# Editing an antibody Fv against an AlpA family regulator

The target was an AlpA family transcriptional regulator from Paracoccaceae: MDKNRLLSRDEVAEIYGISKRFLETAAMRDASPPAVRLGHRTVRYRVADIEAWIEAQTGTTTDRSGSG

The starting Fv, numbered sequentially along its heavy (H:) and light (L:) chains, was: VH: QVQLQESGPGLVAPSQSLSITCTVSGFSLSEYVINWVRQPPGKGLEWLGMIDVKGQAVYNSALKSRLSISKDNSKSQVFLKMNSLHTDDTARYYCARQDDTYLDYWGQGTTLTVSS VL: DIVLTQSPASLSASVGETVTITCRASGNLYKSLAWYQQKQGKSPQLLVYYASKLADGVPSRFSGSGSGTQYSLKINSLQPDDFGSYYCQHEYDGLFTFGGGTKLEIK

The predicted pose of the binder on its target:
């Protein structure tokens, strides 16, 4: 997949298995994936950024409750 | 109560420029992306471009050199300009509100005829 | 870069019949596909988003399905008000692409 592609929350859930609800609530956590906001209901995630964020999470064994 | 309404010149000569205004109500342009779509008579839908909440526009690459999209949030208006008109630009022009990856509300459209 | 190909280009059906319209994509859409209805002389209206979710106010006799490169819109118990054109749509990096459309005529 093109690493510069911008994905919707539903697409991230379909491709990477990260739930839409987790993405919607991630702004309340310091460890949220980077997002591009085009509008109120138009939020996108760059493939490279999502994959880098996922990789960073695999190094964290105890920090699932929003520490960053 | 969400509404979008296009207004434009109706009839324009070739080589001149088009200016169409989309006036919105029931929502804020500071919150929603607006897209422009056209439809030639008897033909399908062609996406022209969009403007995001920060005022940044993205255009159909085939038309980019001739298109300009801007807006005025305080007037609830979005503007489509197209230069160097051809008869092939004859179409109904729509503005539409974006929700996520789709267009949930459309204006009624305004017809542009390009004829000499 | 994504091309959406709809079939059939047109069809006729009687009130009460069930019809299916298809949309084939040149690449995987990951279910990011919408359907629109356009009645003659009117603007398009959203019917389905994310392949299978009905927009508000859309009757349950409409249903969308599909994954990957193959998507369908099914209309059960066709009503006189259902005639018009139907378009599929995908968004890719802010760019919108529409299928060529399917014209549905009701006898």
């Amino acid at each position: 997949m093109d690493k510069n592609r911008l994905l919707s929350r539903d697409e991230v859930a379909e491709i990477y298995g990260i739930s839409k609800r987790f993405l919607e609530t991630a702004a309340m956590r310091d460890a949220s994936p980077p997002a591009v906001r085009l509008g109120h209901r138009t939020v996108r995630y760059r493939v490279a950024d999502i994959e880098a964020w996922i990789e960073a999470q695999t190094g964290t064994t105890t920090d699932r409750s929003g520490s960053g | 109560q969400v509404q979008l309404q296009e207004s434009g010149p109706g009839l324009v000569a070739p080589s001149q420029s088009l200016s169409i205004t989309c006036t919105v109500s029931g929502f804020s342009l500071s919150e929603y992306v607006i897209n422009w779509v056209r439809q030639p008579p008897g033909k399908g839908l062609e996406w022209l471009g969009m403007i995001d909440v920060k005022g940044q526009a993205v255009y159909n690459s085939a038309l980019k050199s001739r298109l300009s999209i801007s807006k005025d949030n305080s007037k609830s208006q979005v503007f489509l300009k197209m230069n160097s008109l051809h008869t092939d630009d004859t179409a109904r022009y729509y503005c539409a509100r974006q929700d996520d990856t789709y267009l949930d509300y459309w204006g009624q459209g305004t017809t542009l005829t390009v004829s000499s | 870069d994504i091309v959406l190909t709809q079939s059939p280009a047109s069809l006729s059906a009687s009130v009460g019949e069930t019809v299916t319209i298809t949309c084939r994509a040149s690449g995987n859409l990951y279910k990011s596909l919408a359907w629109y209805q356009q009645k003659q002389g009117k603007s398009p209206q959203l019917l389905v988003y994310y392949a299978s979710k009905l927009a508000d106010g859309v009757p349950s006799r409409f249903s969308g399905s599909g994954s990957g490169t193959q998507y369908s819109l099914k209309i059960n118990s066709l009503q006189p008000d259902d005639f018009g054109s139907y378009y599929c749509q995908h968004e890719y990096d802010g760019l919108f692409t529409f299928g060529g459309g399917t014209k549905l005529e009701i006898k």

All structures and effects on binding were computed, and none was tested by experiment.

## Step 1: H:D100V

Valine replaced H:Asp100 in CDR-H3. The aspartate formed a salt bridge with target Arg44, made backbone hydrogen bonds to Arg41 and Arg44, and sat near the like-charged Asp10 (unprefixed residues are the target's).

Under this edit, the predicted interface became weaker, so the starting design remained the reference, the best design so far. Valine kept the backbone bonds but lost the salt bridge. A branched, nonpolar side chain probably suited these charged surroundings poorly.

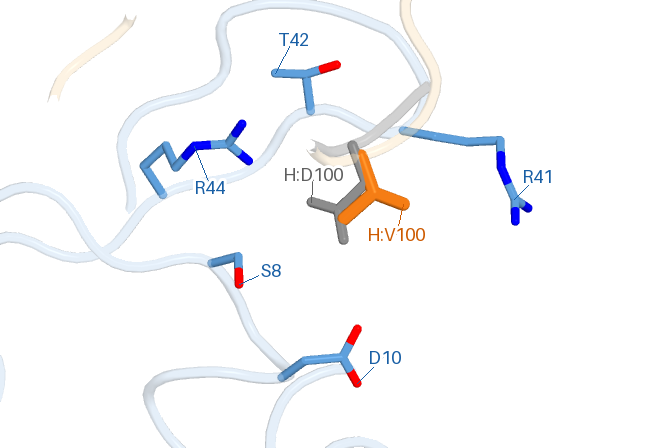
H:D100V is shown with the old side chain in gray, the new one in orange, and target residues including Asp10, Arg41 and Arg44 in blue. In every panel, a dashed line is a polar contact in that particular model; only those that persist from model to model count as bonds in the text.

## Step 2: H:T101N

H:Thr101 in CDR-H3, which only grazed target Ser8 and Arg44, became asparagine.

Our model estimated that binding hardly changed, and the reference stood. Asparagine rested against Ser8 and hydrogen-bonded to Asp10, as did H:Tyr102, while L:Tyr50 lost its bond to the Asp10 backbone. Gains and losses may have cancelled.

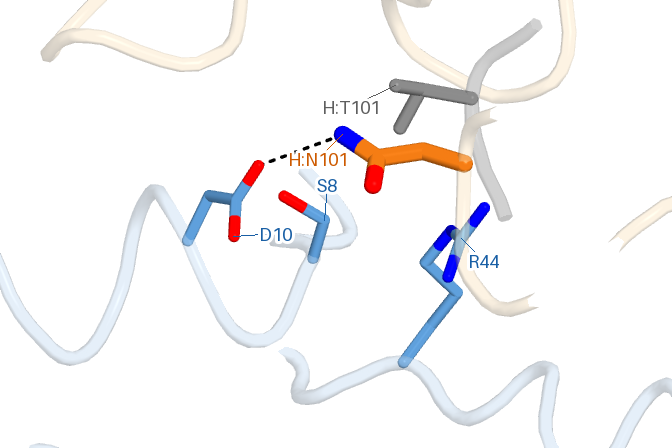
H:T101N is shown beside target Ser8, Asp10 and Arg44.

## Step 3: H:D100H

Histidine replaced H:Asp100, the salt-bridge partner of target Arg44.

With this modification, predicted affinity held about steady, and aspartate stayed. Histidine lost the bridge, kept both backbone bonds and leaned against Arg41. The bridge thus seemed dispensable, suggesting that valine's shape or lack of polarity had mattered.

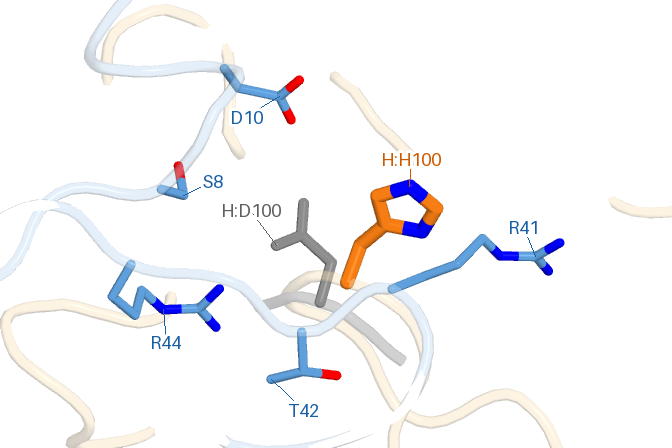
H:D100H appears among target Asp10, Arg41 and Arg44.

## Step 4: L:D93S

L:Asp93 in CDR-L3 lay against target Arg5 and hydrogen-bonded to the Leu6 backbone. It became serine.

The variant's modeled affinity was higher, and it became the reference. Serine kept the Leu6 bond and gave up the Arg5 contact, while L:Glu91 came near the like-charged Glu11. These contacts did not explain the gain, though a small neutral group may have cost less to strip of water.

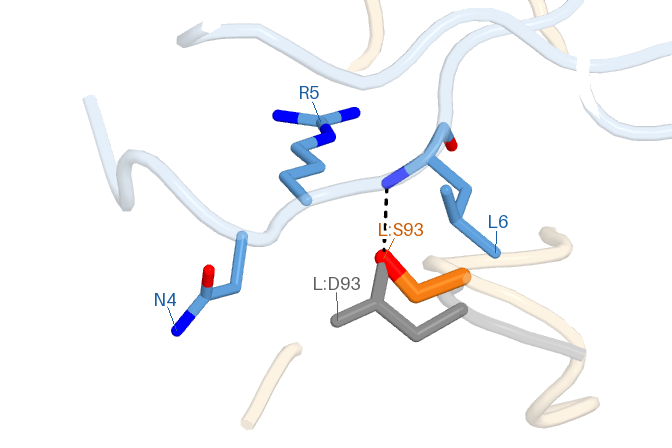
L:D93S is drawn with target Asn4, Arg5 and Leu6.

## Step 5: H:D100S + L:S93P

Serine replaced H:Asp100, which paired with target Arg44, and proline replaced L:Ser93, which bonded to the Leu6 backbone.

Had this pair been adopted, the target would have been held far more weakly, according to the prediction. The salt bridge vanished, proline made no lasting contact, and H:Tyr32 left Arg41. Proline cannot donate a hydrogen bond and restricts the backbone, making it a plausible cause, but neither edit was tested alone.

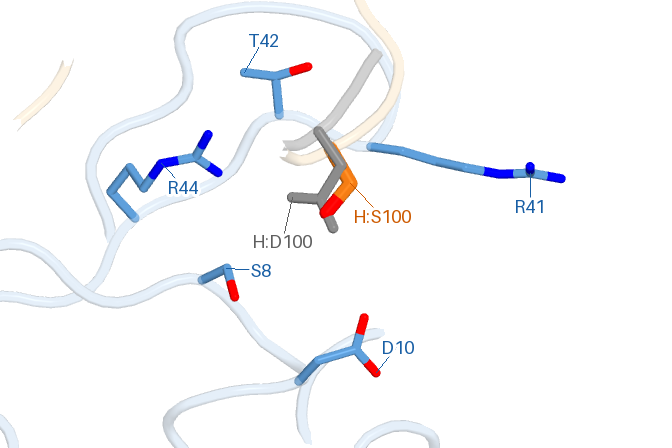
H:D100S is shown near target Asp10, Arg41 and Arg44.

## Step 6: H:V53G + L:Y50H

H:Val53 in CDR-H2, which nestled against target Leu38 and Gly39, became glycine. L:Tyr50 in CDR-L2, which touched Asp10 and hydrogen-bonded to its backbone and to Glu14, became histidine.

Under these edits, the modeled interface was neither clearly stronger nor weaker, and neither edit was kept. Glycine retained a backbone bond to Leu38, and histidine still touched Asp10 but made neither hydrogen bond. The lost contacts apparently contributed little in this combination.

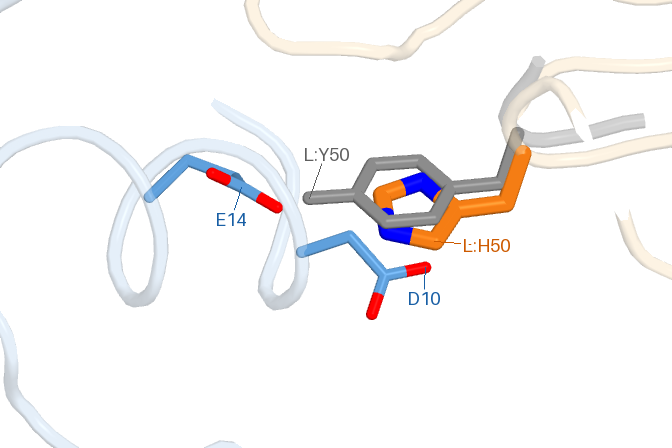
L:Y50H appears beside target Asp10 and Glu14.

## Step 7: L:G94I + L:L95K

In CDR-L3, L:Gly94 became isoleucine and L:Leu95 became lysine. Neither original residue touched the target consistently.

Our model estimated that the pair boosted binding, and both edits joined L:D93S in the reference. Isoleucine settled against target Leu6 and Leu38, while lysine found no stable partner. Covering two leucines with a hydrophobic side chain was the likeliest explanation, although the edits were never separated.

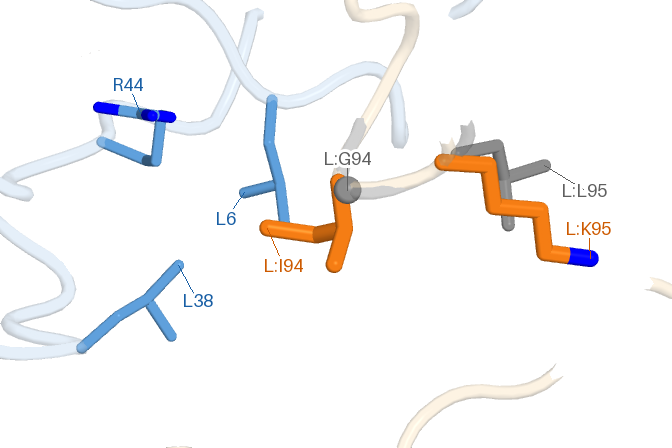
L:G94I + L:L95K is shown with target Leu6, Leu38 and Arg44.

## Step 8: L:S32H + L:H90V

L:Ser32 in CDR-L1, which rested on target Glu11, became histidine. L:His90 in CDR-L3, which brushed Arg5 and Glu11, became valine.

With the binder so modified, predicted affinity fell, and the pair was dropped. L:His32 bonded to Ser8 and touched Asp10 instead of Glu11, while valine made no persistent contact. Elsewhere, the H:Asp100 backbone bond to Arg41, the L:Tyr50 bond to Glu14 and the L:Tyr30 contact with Met1 disappeared. The larger residue at L:32 may have displaced its neighbors, though valine could also have contributed.

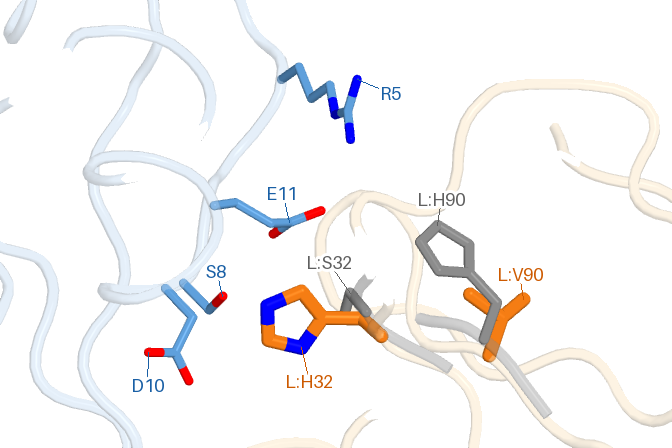
L:S32H + L:H90V is drawn with target Arg5, Ser8, Asp10 and Glu11.

## Step 9: H:Y32F + H:Y102M

Phenylalanine replaced H:Tyr32 in CDR-H1, which now lay against target His40. Methionine replaced H:Tyr102 in CDR-H3, which skimmed Arg41.

The variant's computed affinity seemed level with that of the reference, which was retained. Phenylalanine preserved the His40 contact, and methionine had no regular partner. Neither tyrosine hydroxyl appeared essential.

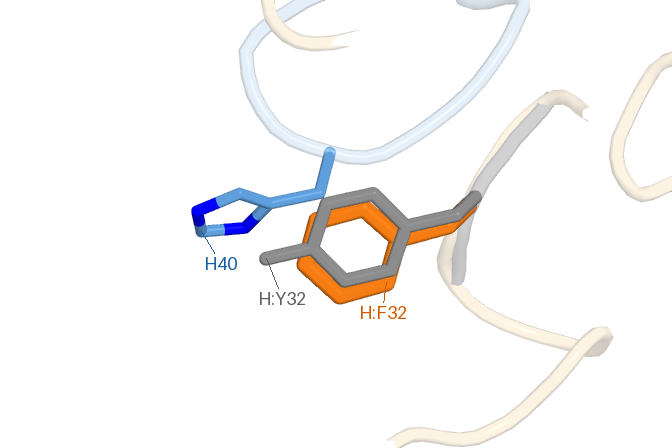
H:Y32F is shown next to target His40.

## Step 10: H:E31D

H:Glu31 in CDR-H1, joined backbone to backbone with target His40, was shortened to aspartate.

Had the edit been adopted, the target would have been held about as tightly in the model, so glutamate stayed. The hydrogen bond persisted, presumably because it did not depend on side-chain length.

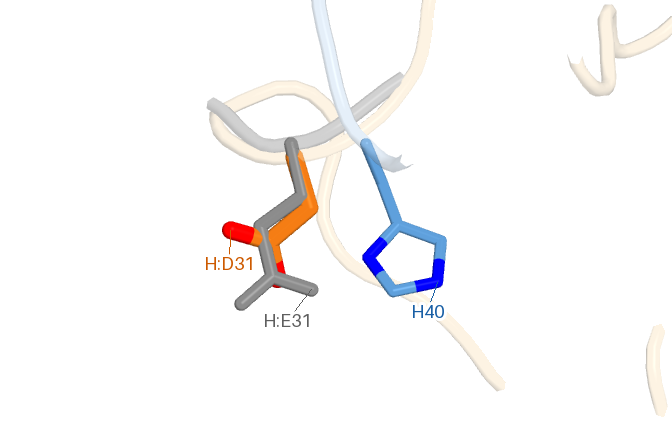
H:E31D appears with target His40.

## Step 11: L:S32Y

Tyrosine replaced the small L:Ser32, which sat against target Glu11.

Under this single edit, the predicted interface became far weaker, and serine was retained. Tyrosine touched Ser8 and Asp10 and hydrogen-bonded to Asp10, but lost the Glu11 contact. As in step 8, L:Tyr30 left Met1 and L:Tyr50 lost its Glu14 bond. The repeated pattern suggested that bulk here disturbed the wider fit, despite the new local contacts.

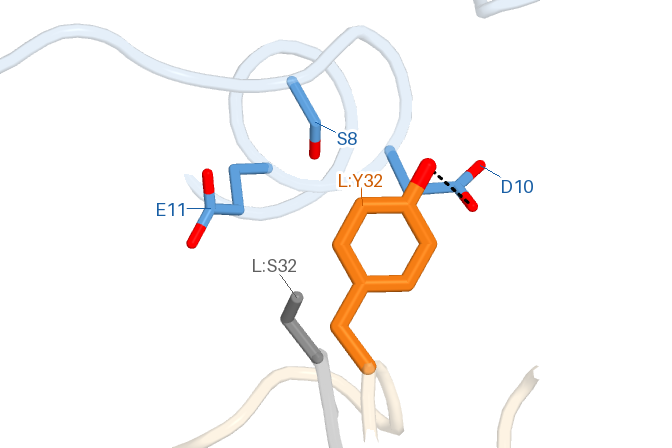
L:S32Y is shown among target Ser8, Asp10 and Glu11.

## Step 12: H:D100N

H:Asp100, attracted to target Arg44 but close to the acidic Asp10, became its neutral counterpart, asparagine.

Our model estimated essentially no change in binding, and the reference stood. Asparagine kept the backbone bonds and traded the salt bridge for a hydrogen bond to Asp10. Relief of repulsion and a new bond probably offset the lost attraction. Like histidine, and unlike valine, it found a replacement contact.

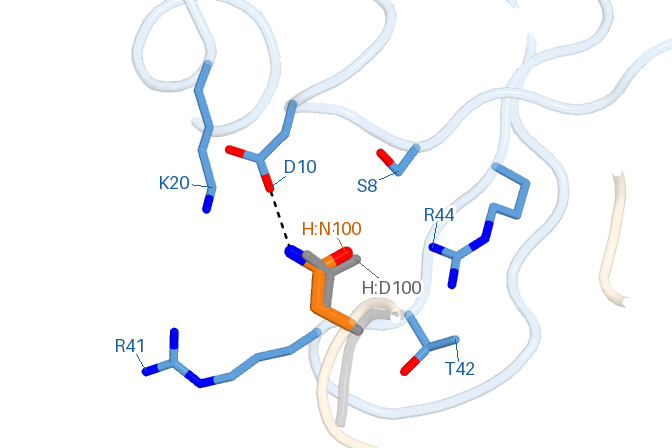
H:D100N is drawn near target Asp10, Arg41 and Arg44.

## Step 13: H:Y32L + H:M50E

H:Tyr32, in contact with target His40, became leucine. H:Met50 in CDR-H2, at the fringe of Leu38, became glutamate.

Through these changes, expected affinity held roughly steady, and neither was carried forward. Leucine lay against Arg41 instead of His40, and glutamate did not engage the target. An aromatic ring at H:32 seemed unnecessary.

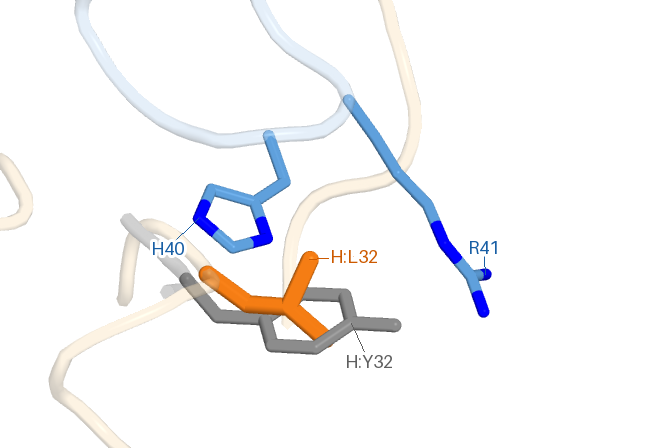
H:Y32L appears beside target His40 and Arg41.

## Step 14: H:V53I + L:Y92V

Isoleucine replaced H:Val53, which touched target Leu38 and Gly39. Valine replaced L:Tyr92 in CDR-L3, which leaned on Arg5.

The variant's predicted affinity was much the same, leaving the reference unchanged. Isoleucine reproduced the old contacts, including the Leu38 backbone bond, while L:Val92 scarcely reached Arg5. Together with step 6, this suggested that side-chain size mattered little at H:53.

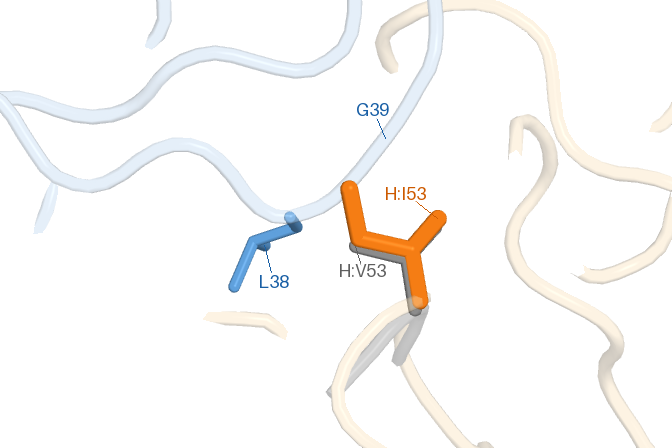
H:V53I is shown with target Leu38 and Gly39.

## Step 15: H:Y32M + L:Y30M

Methionine replaced both H:Tyr32, beside target His40, and L:Tyr30 in CDR-L1, which spanned Met1, Glu14 and Ile15.

Had both been adopted, the modeled hold on the target would have been about equally tight, so the tyrosines stayed. H:Met32 shifted to Arg41, and L:Met30 kept Glu14 and Ile15 but lost Met1. Flexible nonpolar chains apparently could stand in for both rings.

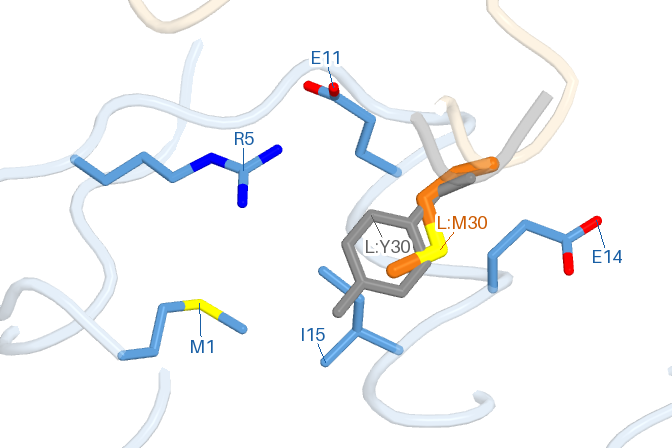
L:Y30M is drawn with target Met1, Glu14 and Ile15.

## The design with L:D93S + L:G94I + L:L95K

The best design came from step 7. It had a confidently modeled interface and was predicted to bind far better than the start.

Its sequence was: VH: QVQLQESGPGLVAPSQSLSITCTVSGFSLSEYVINWVRQPPGKGLEWLGMIDVKGQAVYNSALKSRLSISKDNSKSQVFLKMNSLHTDDTARYYCARQDDTYLDYWGQGTTLTVSS VL: DIVLTQSPASLSASVGETVTITCRASGNLYKSLAWYQQKQGKSPQLLVYYASKLADGVPSRFSGSGSGTQYSLKINSLQPDDFGSYYCQHEYSIKFTFGGGTKLEIK

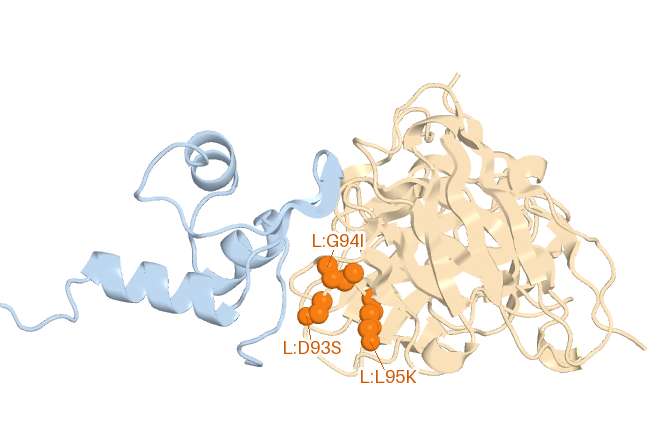
The whole final complex shows the target in pale blue, the binder in pale orange and the changed side chains as orange spheres.

## What the predictions favored

In the favored design, the heavy chain held the target's Leu38 to Arg44 stretch through backbone bonds from H:31, H:53 and H:100. H:Val33 and H:Asp52 lay against Leu38, and salt bridges joined H:Asp99 to Arg41 and L:Glu91 to Arg44, though these four binder residues were never varied. L:30, L:31, L:32 and L:50 covered the acidic helix from Asp10 to Ile15.

The predictions favored a small, neutral hydrogen-bonding residue at L:93, facing the Leu6 backbone, and a hydrophobic one at L:94, against Leu6 and Leu38 (tested only alongside L:Lys95). They preferred small serine at L:32 and, at H:100, a polar residue able to make a side-chain contact, such as aspartate, asparagine or histidine. H:32 and L:30 accepted aromatic or sizeable nonpolar side chains, and H:53 accepted glycine, valine or isoleucine.

They argued against bulk at L:32, valine at H:100 and, less certainly, proline at L:93 or serine at H:100, which were tried only together.